# Nanobody variants against fatty acid-binding protein 5

Target, fatty acid-binding protein 5: MAIDAFLGKWCLISSEGFDEYMKELGVGMAMRKMGSMAKPDVYIIKDGDTITVKTESTFKTSQFSFKLGEKFEENTLDGRKTQTLVSLKDDGSLIQEQEWDGKKTIITRKLVDGQLVVECDMNGIKCVRVYQKA

Starting nanobody: QVQLVESGGGMVQPGGSLRLSCAASGFTFSIIGMIWVRRAPGKGPEWVSTISSNGSFTNYADSVKGRFTISRDNAKNTLYLQMNSLKPEDTALYYCAAAYFYEKKDHWGQGTQVTVSS

In silico complex, binder last:
Amino acid sequence: MAIDAFLGKWCLISSEGFDEYMKELGVGMAMRKMGSMAKPDVYIIKDGDTITVKTESTFKTSQFSFKLGEKFEENTLDGRKTQTLVSLKDDGSLIQEQEWDGKKTIITRKLVDGQLVVECDMNGIKCVRVYQKA
Amino acid sequence: QVQLVESGGGMVQPGGSLRLSCAASGFTFSIIGMIWVRRAPGKGPEWVSTISSNGSFTNYADSVKGRFTISRDNAKNTLYLQMNSLKPEDTALYYCAAAYFYEKKDHWGQGTQVTVSS
Repeated sequence: MAIDAFLGKWCLISSEGFDEYMKELGVGMAMRKMGSMAKPDVYIIKDGDTITVKTESTFKTSQFSFKLGEKFEENTLDGRKTQTLVSLKDDGSLIQEQEWDGKKTIITRKLVDGQLVVECDMNGIKCVRVYQKA
Repeated sequence: QVQLVESGGGMVQPGGSLRLSCAASGFTFSIIGMIWVRRAPGKGPEWVSTISSNGSFTNYADSVKGRFTISRDNAKNTLYLQMNSLKPEDTALYYCAAAYFYEKKDHWGQGTQVTVSS
């Protein structure tokens, strides 16, 4: 399994479309502006079959833990409670599907030239955030 | 019952200064980030400035950088906007807002009018 390649500490180095994506999620202006200013560190940690994604910023620390292929309830950083499924595709991409209130968003994580590329999609509104390994 | 009450607006000549205040109650002000937003005639809301809960991190719209300073006094539950070198383009209704990570929506004050004209 290629999940081990994602493990470690990742530092945000670029962000495009994040305000627009958050607006499509229904996030208010104050939270969007705070979130757009954040430069989070993301830790991806594995303990047995359990994977934890921890996000740390000046404003907030949050985390969620999961097993691949098993649905769980996620309390998102922006305050949603979602039914979430994380799976690993054959091409090595890590796919996170969040469903809540009849809505769905997809977060795709992939490794490109040693960088973590996170692509978010809500109703065709796309965001790309790039992290460098620390 | 969150309340935000803006004050300190008024009429000034170009180049003048004003200090806006936002009195907050009904929530723990010291742990919540705050913003200033303005609405000019015929325009939608425009973000002006952001300040973190402890005041250590601030940011400004390009149109006001170097002229406006956001600050807060957590002991008095009050947010401030010092506006210097005011221009006619700064004419707007100014609002403060509190960001609640758990509710997704902003809490808005009633606004205070700033008018910059000769």

The target site includes a methionine-rich helical stretch from M29 to M37, neighboring G28, and strand and loop residues such as F59, K60, N75 to R80 and D101. Numbering is sequential along each chain and follows no antibody scheme. All complexes here are modeled, and all binding outcomes are predicted rather than measured.

Each variant mutates the baseline, the best nanobody so far.

## 1. I35S+F57I

What follows from serine in CDR1 and isoleucine in CDR2? Predicted affinity falls with I35S+F57I. Neither the start nor this variant can be placed reliably on the target, so contacts cannot explain the drop. The start remains the baseline.

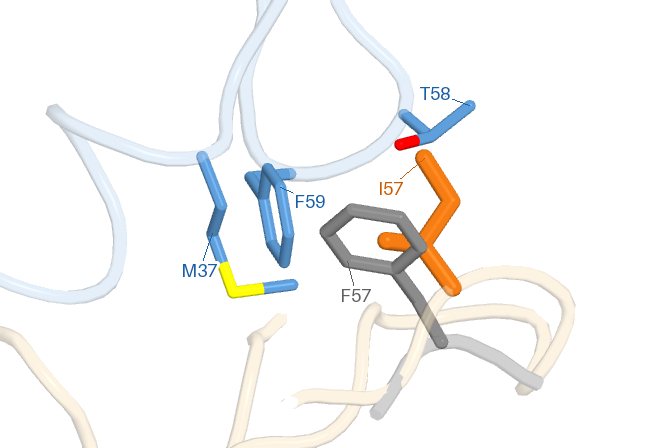
F57I near target M37, T58 and F59, with the old side chain gray, the new one orange and target residues blue. Each close-up shows one of several predicted models, with close polar atoms joined by dashes; the text goes by what most predictions agree on, which may be fewer bonds.

## 2. F57D

What if position 57 takes aspartate? F57D is expected to enhance affinity greatly and becomes the baseline. The nanobody now adopts a well-defined pose, with D57 against target M37. A small, charged side chain may suit a partly exposed position better than a hydrophobic ring does.

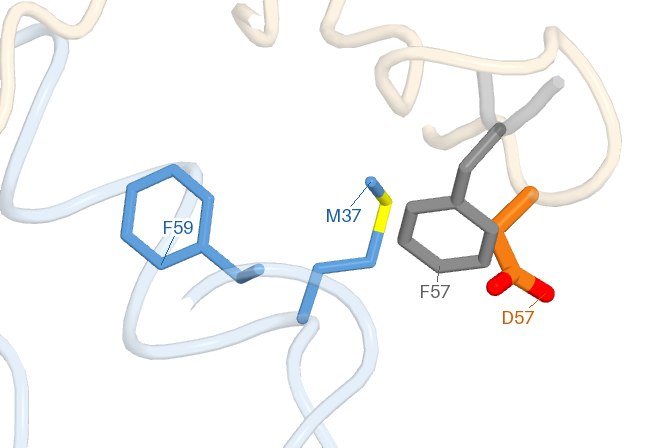
F57D beside target M37 and F59.

## 3. E103D

Does shortening a CDR3 acid by one carbon matter? Computed binding goes down sharply with E103D, which is discarded. Binder E103 has no consistent target contact, yet the variant loses its defined pose. The contacts do not explain this; an effect on loop shape is one possibility.

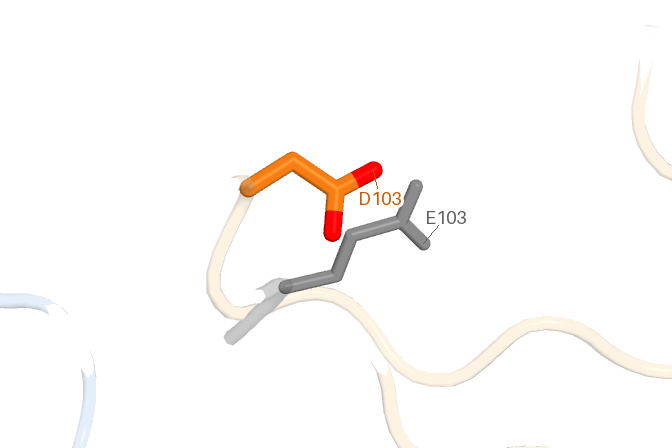
E103D, with no target residue near enough to draw.

## 4. S52I+F101P

How do isoleucine in CDR2 and proline in CDR3 fare together? S52I+F101P is predicted to stabilize the complex greatly, and both mutations carry forward.

Binder S52 only grazes target M34 and M37, whereas I52 packs against M37, a natural hydrophobic pairing. Position 101 keeps target K60 and trades M31 for L77. Binder Y102 gains contact with target T76 and L77, including a backbone-to-backbone hydrogen bond with L77, while D106 stops packing against target M29. Neither mutation can be credited alone.

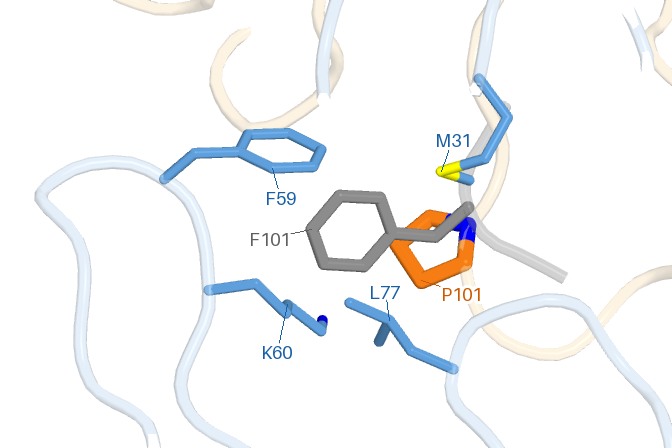
F101P among target M31, F59, K60 and L77.

## 5. I35L+K104Y

What do leucine at 35 and tyrosine at 104 do? Predicted affinity falls steeply with I35L+K104Y, so the baseline stands.

Position 35 shifts from target M29 and A30 to A30 and K33. Y104 keeps target G79, adds D78 and hydrogen-bonds to K60, but lacks lysine's salt bridge to target D101. Binder A99 loses target M31, and Y102 loses T76 and its hydrogen bond to L77. This wider disruption may explain the cost, and either mutation could cause it.

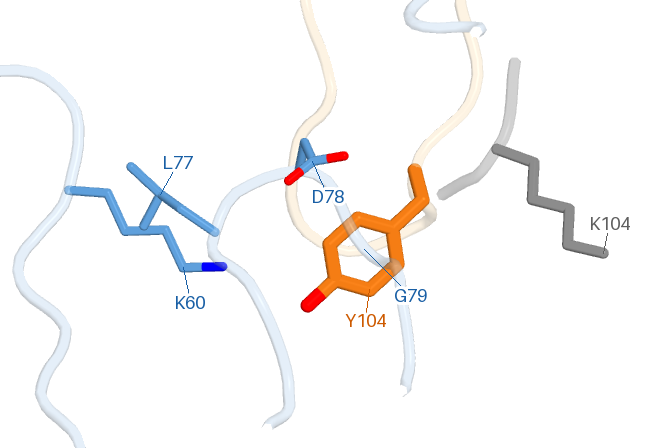
K104Y near target K60, L77, D78 and G79, with the old binder laid onto the new pose.

## 6. I31V+P101V

What happens with valine at both 31 and 101? I31V+P101V is expected to reduce affinity and is set aside. Position 31 loses its faint contact with target F59, and position 101 leaves target K60 and L77 for M31. Binder Y102 again loses its hold on target T76 and L77, which suggests that this attachment matters.

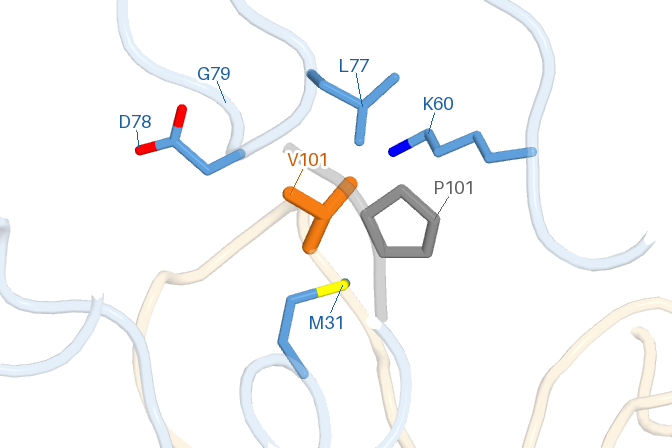
P101V near target M31, K60 and L77, with the old binder laid onto the new pose.

## 7. Y100K+P101Y

How does CDR3 respond to lysine followed by tyrosine? Predicted affinity rises with Y100K+P101Y, the new baseline.

Position 100 only brushes target M31 before and after. Y101 keeps target K60 and L77, adds M31 and F59, and hydrogen-bonds to the F59 backbone. Binder I52 also reaches F59, although T50 and A99 lose target M34 and D106 loses a hydrogen bond to the M31 backbone. Tyrosine's broad ring and hydroxyl plausibly help, but the two mutations are not tested separately.

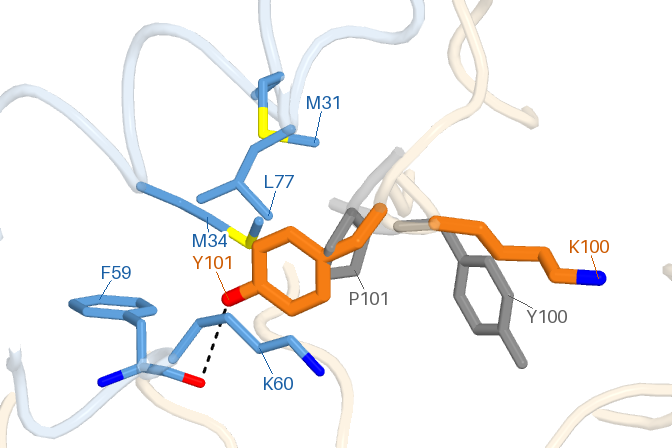
Y100K+P101Y among target M31, M34, F59, K60 and L77.

## 8. G33Y

What if a CDR1 glycine gains an aromatic ring? G33Y is predicted to destabilize the complex and is not kept. Binder G33 scarcely meets target M34, while Y33 rests against M34 and F59. However, binder I52 loses target M37 and Y101 loses its packing against F59, so the ring may crowd its neighbors.

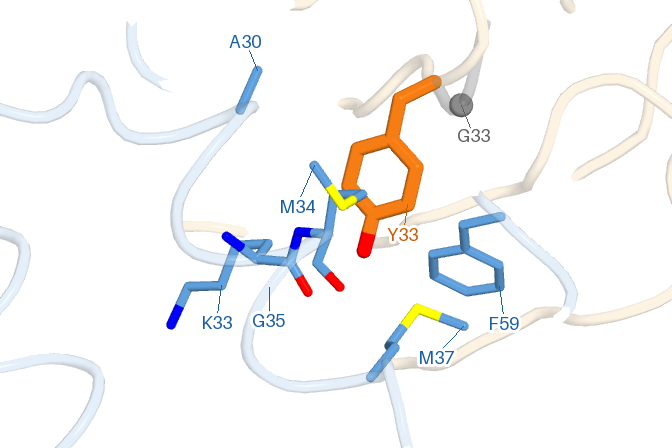
G33Y near target A30, K33, M34, M37 and F59.

## 9. D57Y

How does tyrosine compare with aspartate at 57? Computed binding goes down with D57Y, so aspartate stays. Both residues contact target M37, but with tyrosine present, binder I52 no longer does. Together with the phenylalanine result, this suggests that a bulky ring fits poorly here.

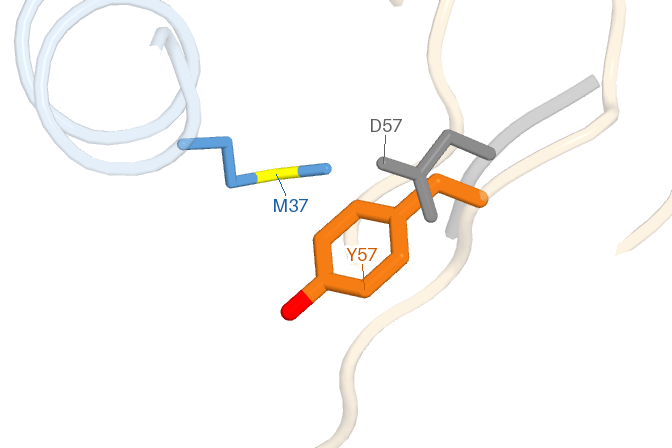
D57Y beside target M37.

## 10. I52V+K104I

What comes of valine at 52 and isoleucine at 104? Predicted affinity is about unchanged with I52V+K104I, and the baseline is retained. The shorter V52 keeps target F59 but loses M37. I104 still lies against target G79, without the salt bridge to D101. That bridge appears dispensable, although the mutations could offset each other.

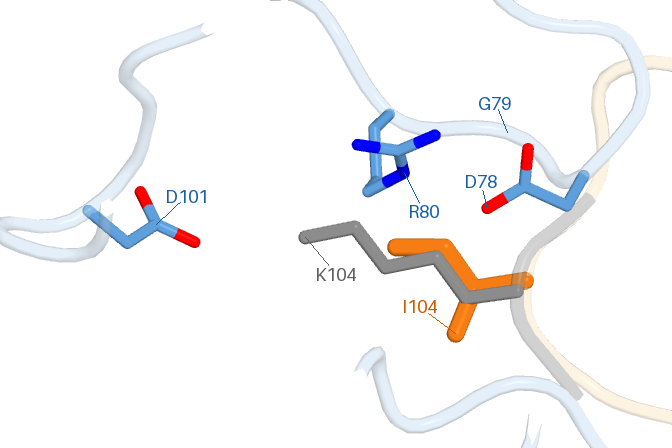
K104I near target D78, G79, R80 and D101.

## 11. A97L+Y102M

What is the effect of leucine at 97 and methionine at 102? A97L+Y102M is expected to reduce affinity, and neither mutation is kept.

Position 97 only grazes target A30 either way. Y102 lies along target N75, T76 and L77 with its backbone hydrogen bond, while M102 contacts just G79. Binder K104 trades target G79 and D101 for a backbone hydrogen bond with G28; D106 stops packing against target A30; T50 and A99 regain target M34. The tyrosine ring may hold CDR3 in place, though A97L could share the blame.

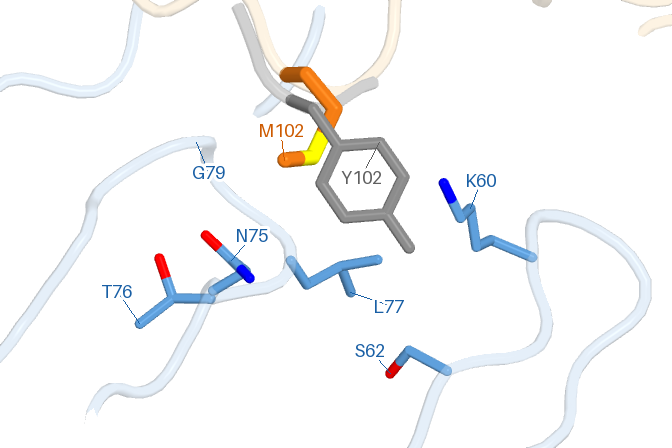
Y102M near target N75, T76, L77 and G79.

## 12. K104G

What if position 104 has no side chain? Predicted affinity falls with K104G, so lysine remains. Glycine only skims target D78 and G79 and forms no salt bridge. Binder I52 gains target M34 and D106 bonds to the M31 backbone, evidently without compensating. Given the isoleucine result, lost packing or added flexibility seems a likelier cause than lost charge.

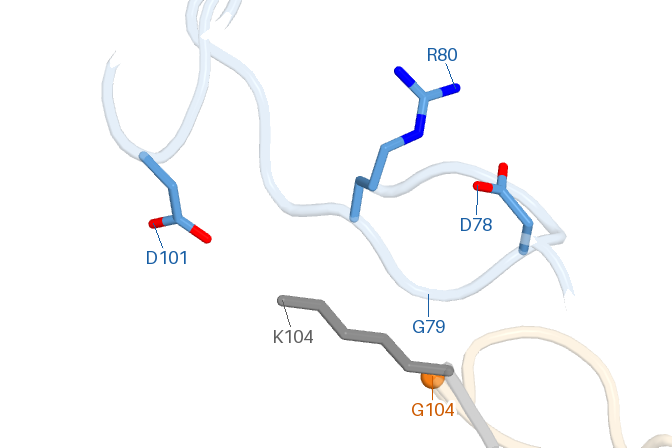
K104G near target D78, G79, R80 and D101.

## 13. D106L

How does leucine compare with the similarly sized aspartate at 106? D106L is predicted to destabilize the complex severely and is rejected. Binder D106 sits against target G28 and A30 and hydrogen-bonds to the backbone of M29 and A30; with leucine, no reliable pose emerges. Aspartate probably caps the exposed amide groups at the start of the helix, which a hydrocarbon side chain cannot do.

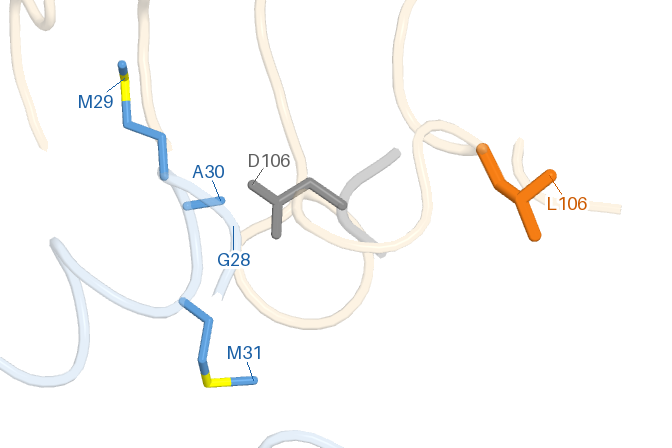
D106L near target G28, M29, A30 and M31, with the variant laid onto the earlier design's pose.

## 14. G33M

What does a flexible side chain do at 33? Computed binding goes down with G33M, and glycine stays. Binder M33 meets target K33 and M34, and D106 gains a hydrogen bond to the M31 backbone, but binder N59 loses target M37. As with tyrosine, added bulk seems to disturb CDR2 packing.

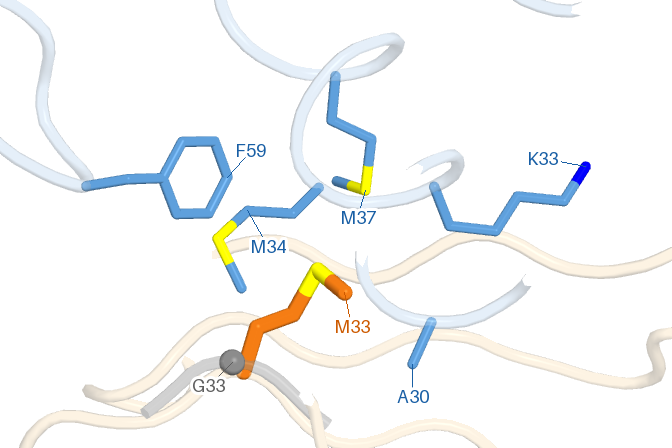
G33M near target K33, M34, M37 and F59.

## 15. E103F+D106L

What if phenylalanine at 103 accompanies leucine at 106? Predicted affinity falls sharply with E103F+D106L, leaving the baseline unchanged. Binder E103 only brushes target L77, D78 and G79, whereas D106 bonds to the helix backbone. The variant has no dependable pose. D106L alone has the same effect, so the role of E103F is unclear.

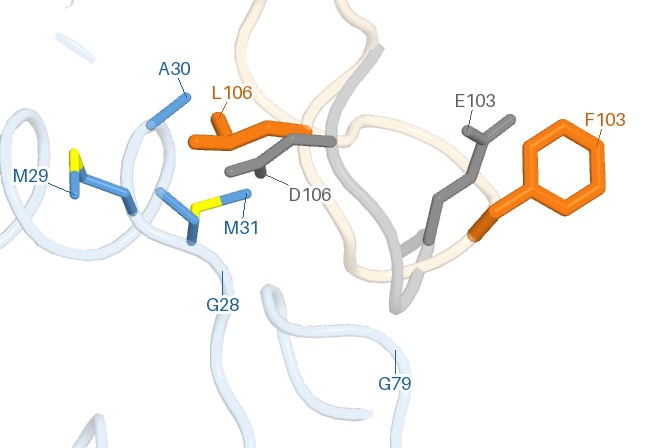
E103F+D106L near target G28, M29, A30, M31 and G79, with the variant laid onto the earlier design's pose.

## The resulting design

The best design carries S52I+F57D+Y100K+F101Y relative to the start, and its predicted affinity is far higher.

Final nanobody: QVQLVESGGGMVQPGGSLRLSCAASGFTFSIIGMIWVRRAPGKGPEWVSTIISNGSDTNYADSVKGRFTISRDNAKNTLYLQMNSLKPEDTALYYCAAAKYYEKKDHWGQGTQVTVSS

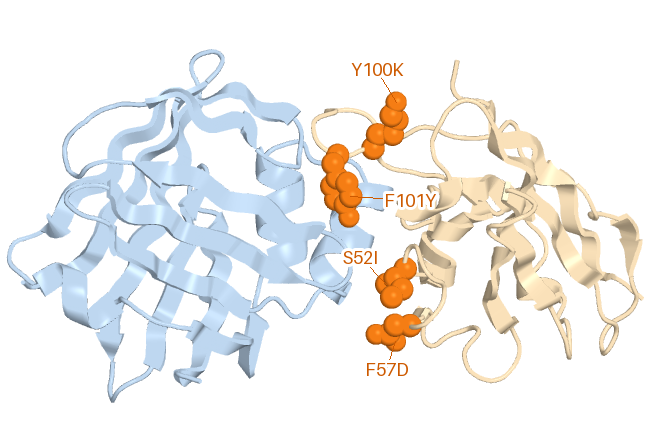
The final complex, with the target pale blue, the binder pale orange and side chains that differ from the start as orange spheres.

## What this target wants

The predictions favor largely hydrophobic cover for the target helix. Binder I35, V37 and P45 surround target M29, W47 meets K33, and A99 meets A30 and M31. Binder T50, I52, D57 and N59 gather around target M37, with a branched hydrophobic residue favored at 52 and aspartate preferred to a ring at 57.

In CDR3, they favor aspartate at 106 to bond to the helix backbone, tyrosine at 101 to span target M31, F59, K60 and L77, and tyrosine at 102 along target N75 to L77. Position 104 appears to need a side chain against target G79, though not necessarily a charged one.

The predictions argue against bulk at binder position 33, aromatic rings at 57, glycine at 104, and especially leucine at 106 or aspartate at 103. A larger side chain can add contacts of its own yet lower predicted affinity, so check what its neighbors lose.